# Side-Chain Changes in a Nanobody Directed at a CdiI Immunity Protein

The target is a CdiI immunity protein domain-containing protein from Arthrobacter.

Target sequence: MSVEWDAQQRDVVELVHSDGFQPWEVWVEYIAVAGNASEKAVADYIFGRGDLPQLERDLLDEGLKSLVEKEWDDQLPRFFQHVTRTNTGLEDR

Starting nanobody, numbered sequentially along the chain: DVQLQESGGGLVQAGGSLRLSCAASGSTSRIYIRGWWRQAPGKEREFVARISSIGSTRLADSVKGRFTISIDSAENTLALQMNRLKPEDTAVYYCFAYSRTNYWGQGTQVTVSS

A model of the two together, with the target as the first chain:
Amino acid sequence: MSVEWDAQQRDVVELVHSDGFQPWEVWVEYIAVAGNASEKAVADYIFGRGDLPQLERDLLDEGLKSLVEKEWDDQLPRFFQHVTRTNTGLEDR
Amino acid sequence: DVQLQESGGGLVQAGGSLRLSCAASGSTSRIYIRGWWRQAPGKEREFVARISSIGSTRLADSVKGRFTISIDSAENTLALQMNRLKPEDTAVYYCFAYSRTNYWGQGTQVTVSS
């Protein structure tokens, strides 16, 4: 249980860091799926400084699906511009 | 890591249909976006379609009304149904998946003869 807890939070922390999501962006999508934690509590969790109950963690994961979809769609022209002419070149960090 | 394997490519006459499949294996639990891109000879890779983990779809204007993207019940198999194929659809079609980083298949050739 606690190991799964750490892995779940770690995945979120890494995603937020790699994609550069702001706490308010994450919180808005999390609230949209009926999350109950404050923006501060969510910020602390996604930056690895705090904890959330399991239900709230699961709701945050659902909200992140919507956020990632929006970010991916918004970045599509940039991905296209950064692809090399002869290669997939999209394996980045 | 995620491995992607395309299948279903081949030669088809204009006006015909073809269904591409993409099997995903490995660490597939956090795939947020799956999709298809294509590359014709001498051209840059072009977006075709994507489906998100929520199930929402987006297709390129050039294929709307002719192509359909879906995930079957297994969730590890992405499909592209291609109807009313045209010679300009000739390309290598690449399966794509996004989880914190981008993953690509090796590609499958689709050739549409007139």

All structures and binding effects described here are computed, not measured.

Step 1. With tyrosine 32 changed to glycine and serine 52 to isoleucine, the binder likely ranks far below the starting design. In that design, Tyr32 of CDR1 lies against the target's Leu15, Lys65 and Val68, while Ser52 of CDR2 hydrogen-bonds to its Glu69. Glycine removes the ring and isoleucine removes the hydroxyl. No reliable complex emerges, and either loss could be responsible.

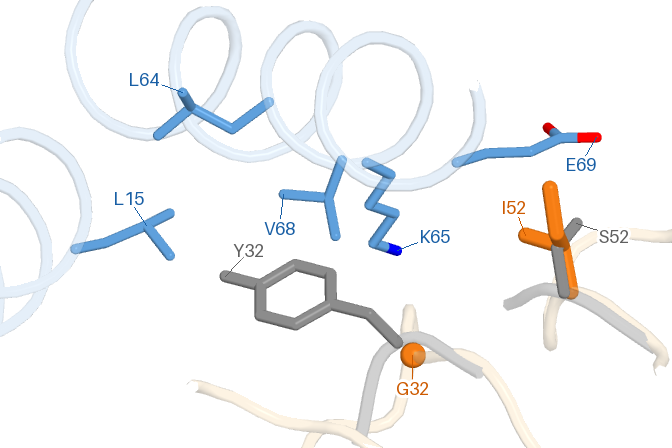
Tyrosine 32 to glycine and serine 52 to isoleucine, overlaid on the earlier pose, with old side chains gray, new ones orange, and target Leu15, Lys65, Val68 and Glu69 blue. Dashes in these pictures mark polar contacts in a single prediction; a bond that most other predictions lack is treated as absent in the text.

Step 2. Under the changes isoleucine 54 to serine and asparagine 102 to isoleucine, predicted binding is severely impaired. Ile54 of CDR2 rests on the target's Lys65, whereas Asn102 of CDR3 only grazes its Phe79 and Asp92. The pair shrinks a packing side chain and makes a peripheral one hydrophobic. The variant cannot be placed with confidence, and the effects cannot be separated.

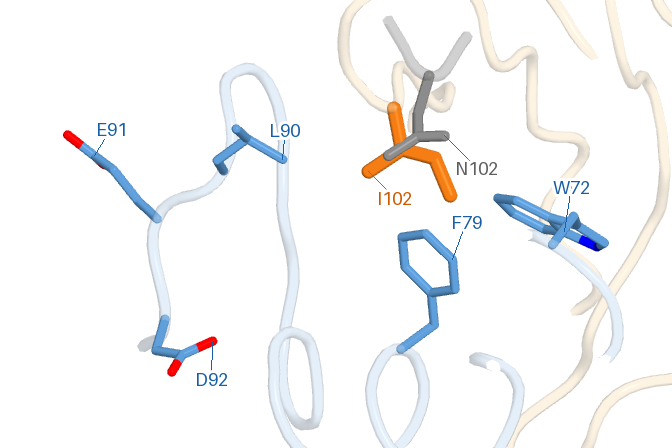
Asparagine 102 to isoleucine, with target Trp72, Phe79 and Asp92.

Step 3. As for tyrosine 98 to methionine, the binder is expected to end up binding much worse. Tyr98 of CDR3 hydrogen-bonds to the target's Asp19 and packs against its Val68 and Trp72. Methionine is hydrophobic but flexible, and it has no hydroxyl to offer a carboxylate. The pose becomes uncertain, suggesting that this site needs a rigid ring with a polar tip.

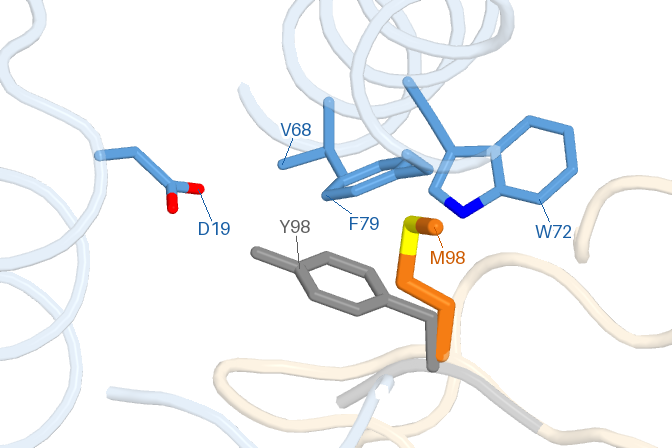
Tyrosine 98 to methionine, overlaid on the earlier pose, with target Asp19, Val68 and Trp72.

Step 4. Here isoleucine 33 to phenylalanine and tyrosine 98 to phenylalanine are examined together. Predicted binding is greatly diminished. Ile33 of CDR1 fits against the target's Glu69 and Trp72, where a ring may be too bulky. At binder position 98 the ring survives, but the hydroxyl that reaches target Asp19 does not. No dependable pose results, and neither change can be singled out.

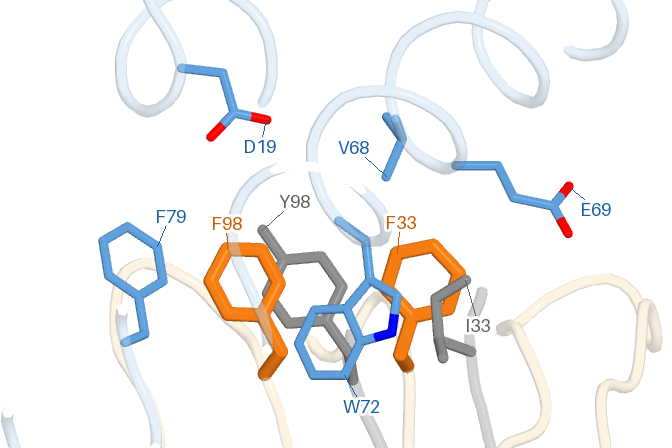
Isoleucine 33 and tyrosine 98 to phenylalanine, with target Asp19, Val68, Glu69 and Trp72.

Step 5. With isoleucine 54 changed to threonine and threonine 101 to arginine, the binder likely ranks above the starting design. Thr54 keeps the packing on target Lys65 and adds a hydrogen bond to target Glu69, combining a branched shape with a hydroxyl. In CDR3, Thr101 only brushes the target's Asp92 and Arg93, and Arg101 finds no lasting partner. The new bond is a plausible cause, though neither change is tested alone. Both are carried forward in what becomes the current lead.

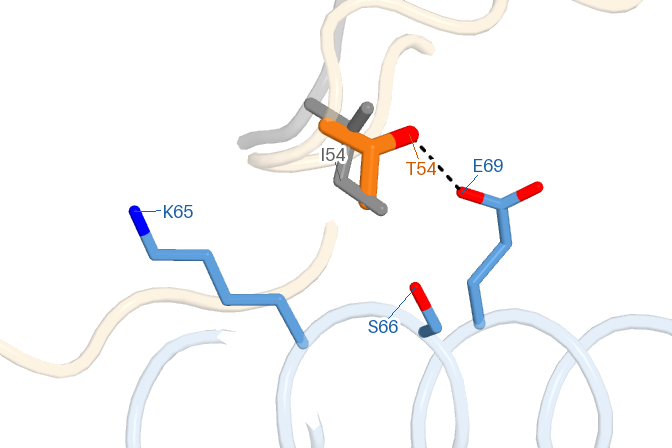
Isoleucine 54 to threonine, with target Lys65, Ser66 and Glu69.

Step 6. Under the change isoleucine 33 to leucine, predicted binding is impaired relative to the current lead. The binder's Ile33 packs against target Trp72. Leucine has the same atoms but branches one carbon farther from the backbone, and with it the complex is no longer modelled reliably. The shape of the side chain seems to matter here, beyond its hydrophobicity.

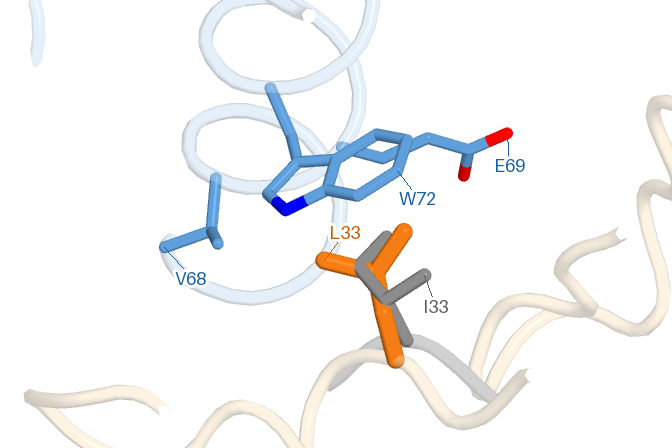
Isoleucine 33 to leucine, with target Val68, Glu69 and Trp72.

Step 7. As for arginine 58 to asparagine, the binder is predicted to end up binding far worse. Arg58 of CDR2 forms a salt bridge with Asp73 on a target helix. Asparagine is polar, but it is neutral and much shorter. The variant has no trustworthy pose, probably because the acid calls for both the charge and the reach of arginine.

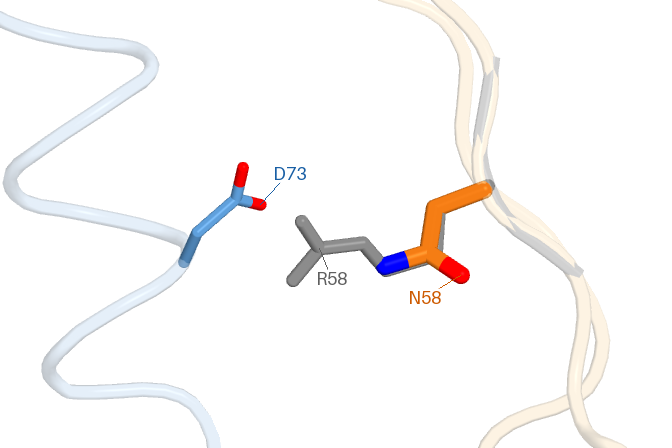
Arginine 58 to asparagine, overlaid on the earlier pose, with target Asp73.

Step 8. Here asparagine 102 to valine is examined. Binding is expected to be sharply diminished by it. The binder's Asn102 makes only glancing contact with target Phe79, so the contacts do not explain why the pose becomes unreliable. A hydrophobic, beta-branched residue may disturb the conformation of CDR3, which would also fit the isoleucine variant of step 2.

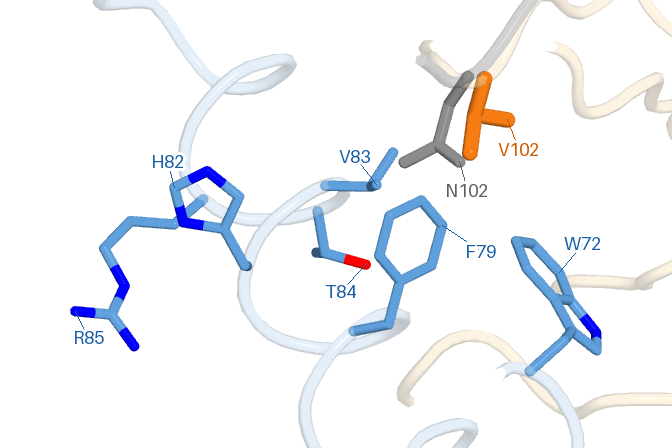
Asparagine 102 to valine, with target Trp72, Phe79 and His82.

Step 9. With serine 56 changed to aspartate, the binder likely ranks well below the current lead. Ser56 of CDR2 hydrogen-bonds to target Glu69. Aspartate replaces a hydrogen-bond donor with a negative charge beside another negative charge. No convincing complex is found, and repulsion on top of the lost bond is a reasonable explanation.

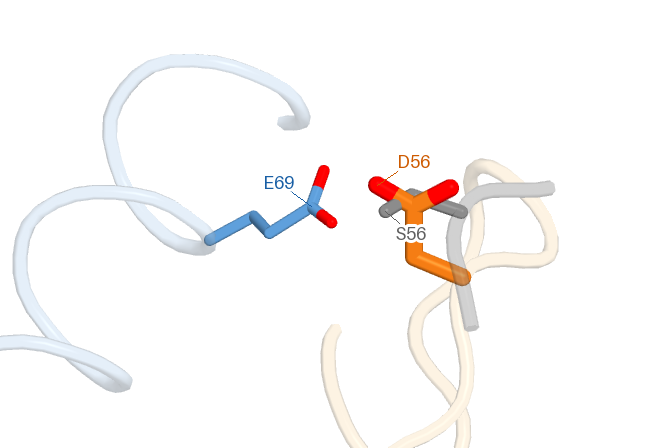
Serine 56 to aspartate, with target Glu69.

Step 10. Under the change tyrosine 32 to phenylalanine, predicted binding is strongly impaired. The binder's Tyr32 packs against the target's Leu15, Lys65 and Val68, contacts that phenylalanine might seem able to keep. Yet removing the hydroxyl alone leaves the pose unresolved. Tyr32 shows no hydrogen bond to the target, so its contacts do not account for this sensitivity.

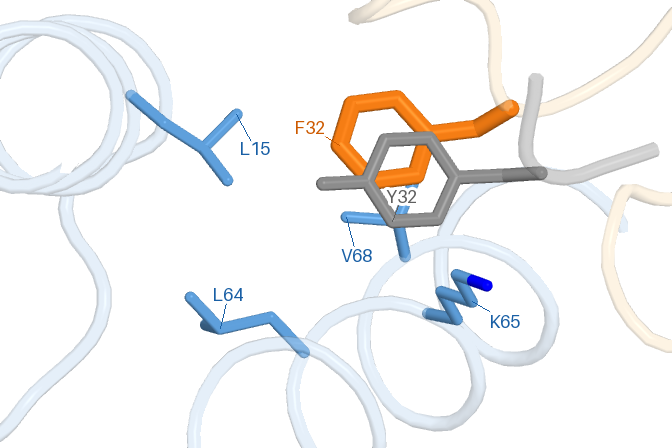
Tyrosine 32 to phenylalanine, with target Leu15, Leu64, Lys65 and Val68.

Step 11. As for arginine 30 to tyrosine together with arginine 100 to tyrosine, the binder is expected to end up binding much worse. Arg30 of CDR1 forms salt bridges with the target's Asp11 and Asp61. Arg100 of CDR3 pairs with its Asp11 and Glu14 and lies against its Leu15. Tyrosine can pack but cannot balance these acids, which may be why no firm pose emerges. Each arginine's share is unknown.

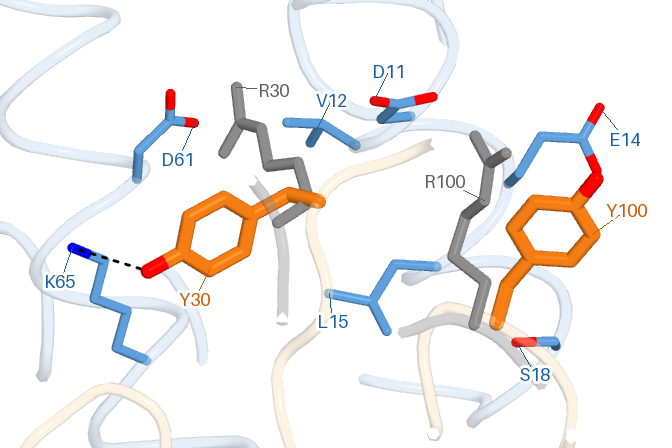
Arginines 30 and 100 to tyrosine, with target Asp11, Glu14, Leu15 and Asp61.

Step 12. Here isoleucine 33 to valine is examined. Predicted binding is diminished by it. Val33 still touches target Trp72, as Ile33 does, but the binder's framework residue Phe47 loses its own contact with that tryptophan. Valine keeps the beta branch and lacks only one carbon. Together with the leucine result, this suggests that packing around the tryptophan depends on both length and branching.

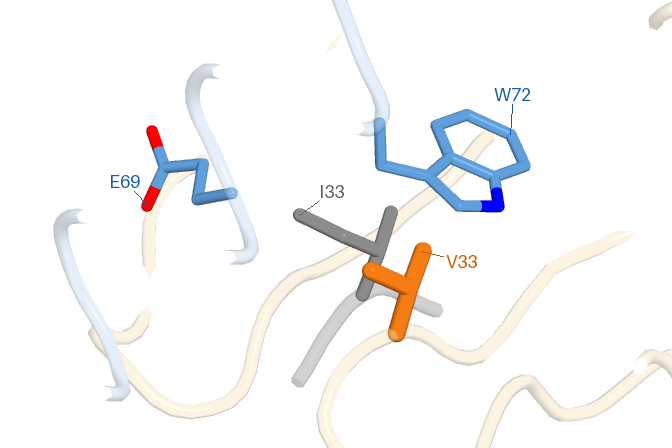
Isoleucine 33 to valine, with target Glu69 and Trp72.

Step 13. With isoleucine 33 changed to leucine and threonine 54 to serine, the binder likely ranks far below the current lead. Its position on the target becomes uncertain. Leucine alone, against target Trp72, carries a smaller predicted penalty in step 6, so serine appears to add to the cost. Serine retains a hydroxyl for target Glu69 but lacks the methyl group that may help Thr54 rest on target Lys65.

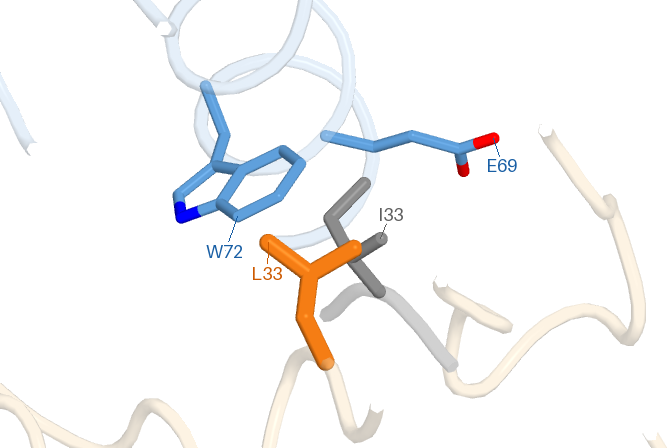
Isoleucine 33 to leucine, with target Glu69 and Trp72.

Step 14. Under the change serine 56 to glycine, predicted binding is impaired. The hydrogen bond from Ser56 to target Glu69 disappears, and Gly56 scarcely reaches that residue. Elsewhere, the binder's Arg100 loses its salt bridge to target Asp11. The penalty is milder than with aspartate, as would be expected if glycine merely removes a donor while aspartate also repels the glutamate.

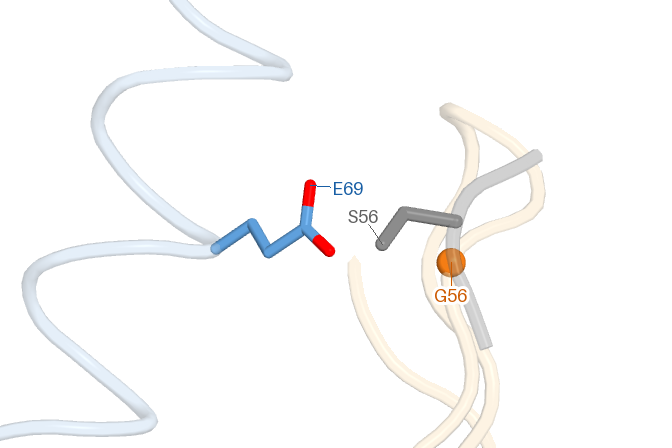
Serine 56 to glycine, with target Glu69.

Step 15. As for arginine 30 to alanine, the binder is predicted to end up binding worse. Arg30 lies along target Asp11 and forms salt bridges with it and with target Asp61. Alanine offers neither charge nor reach, and the complex cannot be modelled with confidence. This single change suggests that Arg30 contributes in its own right, which step 11 leaves open.

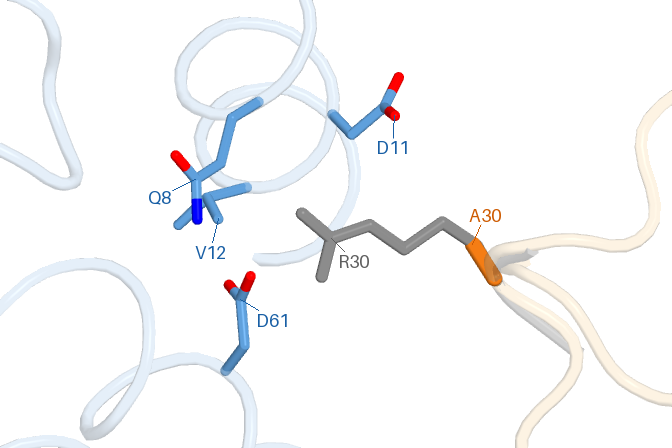
Arginine 30 to alanine, overlaid on the earlier pose, with target Gln8, Asp11 and Asp61.

Step 16. Here asparagine 102 to aspartate is examined. Predicted binding is enhanced by it. Asp102, like Asn102, only grazes target Phe79. The binder shifts on the target, and its Arg100 gives up the salt bridge to target Asp11, so that bridge appears dispensable. The contacts do not explain the gain, although a small polar residue may suit CDR3 better than valine or isoleucine does. Asp102 joins the current lead.

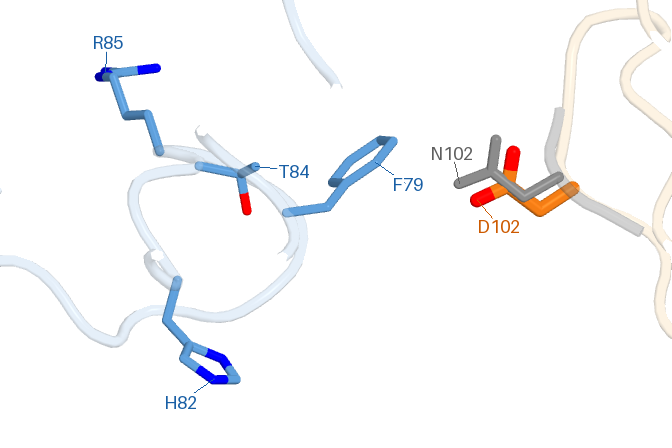
Asparagine 102 to aspartate, with target Phe79, His82 and Arg85.

Step 17. With tyrosine 98 changed to asparagine, the binder likely ranks far below the current lead. Asparagine can donate a hydrogen bond, but it is probably too short to reach target Asp19 or to replace the ring against target Val68 and Trp72. No reliable pose is obtained. Alongside the methionine result, this implies that neither polarity nor hydrophobic bulk is sufficient alone.

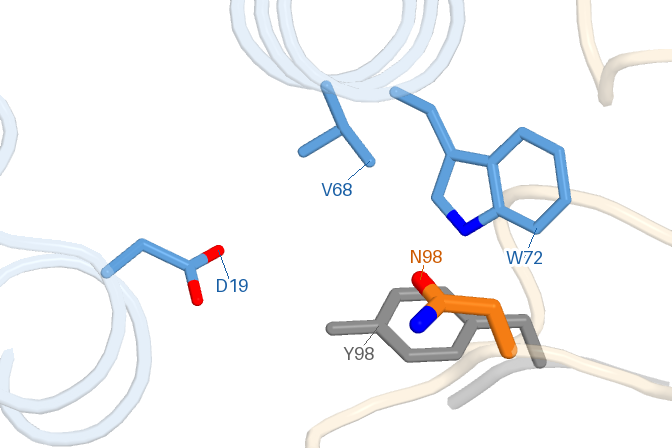
Tyrosine 98 to asparagine, with target Asp19, Val68 and Trp72.

Step 18. Under the change serine 53 to alanine, predicted binding is improved. This CDR2 residue packs against target Lys65 both before and after, so no new contact explains the result. Ser53 makes no hydrogen bond to the target, and removing an unpartnered hydroxyl may lower the cost of excluding water beside the lysine's hydrocarbon chain. Ala53 is kept in the current lead.

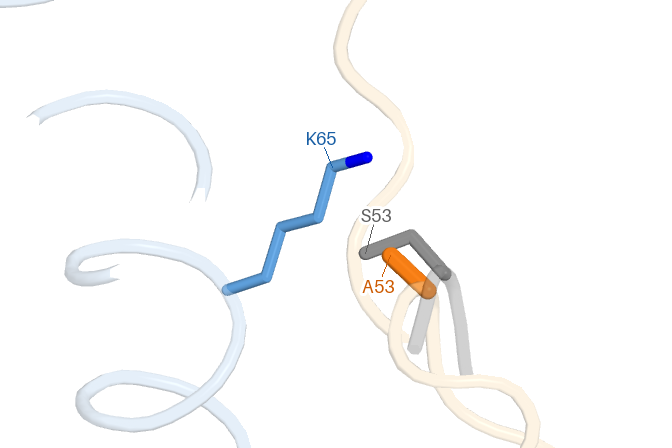
Serine 53 to alanine, with target Lys65.

Step 19. As for phenylalanine 96 to isoleucine, the binder is expected to end up binding far worse. Phe96 of CDR3 packs against target Trp72, whereas Ile96 hardly reaches it. The pose moves, and the binder's Phe47 also loses contact with the tryptophan. A broad aromatic face seems to support the surrounding packing in a way that a shorter, branched side chain cannot.

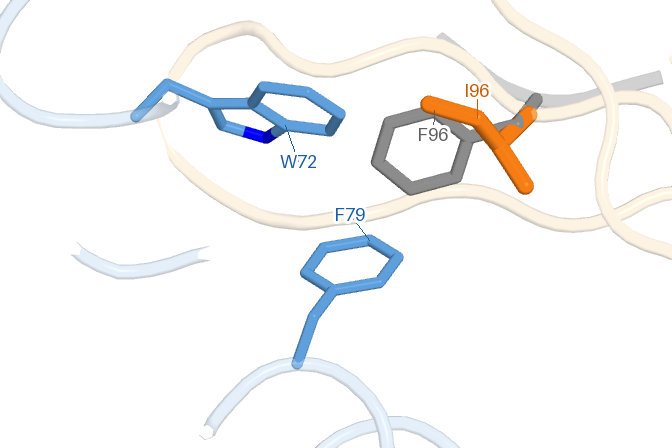
Phenylalanine 96 to isoleucine, with target Trp72 and Phe79.

The best design overall is the one from step 18, carrying serine 53 to alanine, isoleucine 54 to threonine, threonine 101 to arginine and asparagine 102 to aspartate. It is predicted to bind far better than the starting design, although its interface is modelled with only moderate confidence.

Final sequence: DVQLQESGGGLVQAGGSLRLSCAASGSTSRIYIRGWWRQAPGKEREFVARISATGSTRLADSVKGRFTISIDSAENTLALQMNRLKPEDTAVYYCFAYSRRDYWGQGTQVTVSS

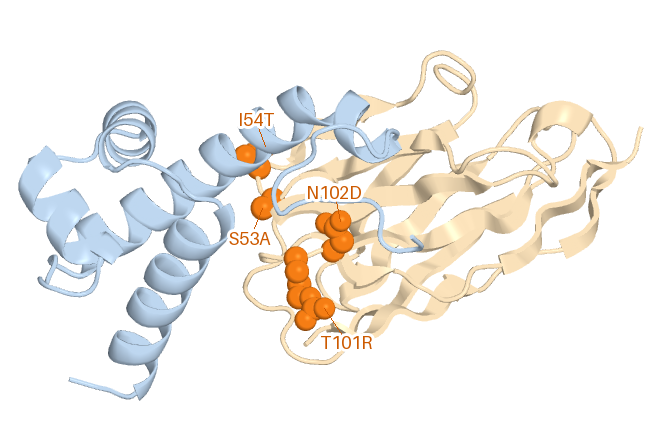
The whole final complex, with the target pale blue, the binder pale orange, and side chains that differ from the start as orange spheres.

The predictions favor a binder that surrounds the target's Trp72 with closely fitted hydrophobic side chains: isoleucine at 33, phenylalanine at 96, and the untested framework residues Trp37 and Phe47, which also cover target Leu76 and Phe80. Tyrosine is preferred at binder position 32, against target Leu15, Leu64, Lys65 and Val68, and at 98, where it both packs on target Val68 and hydrogen-bonds to target Asp19.

The target's acids call for long, positive side chains. The binder's Arg30 meets Asp11 and Asp61, its Arg58 meets Asp73, its Arg100 meets Glu14, and its Arg50 meets Glu69 and Asp73, though only Arg30 and Arg58 are tested singly. In CDR2, the predictions favor hydroxyls near target Glu69, from Ser52 and Thr54, and a small nonpolar Ala53 against target Lys65. Serine is also preferred at binder position 56, although its hydrogen bond is not seen in the final model. Aspartate is the best residue tried at binder position 102, for reasons the contacts leave unclear.

The predictions disfavor a negative charge beside target Glu69, neutral replacements for the arginines that face acids, and hydrophobic branched residues at binder position 102. They also disfavor reshaping the packing side chains, since even isoleucine 33 to leucine or valine, or tyrosine 32 to phenylalanine, weakens computed binding.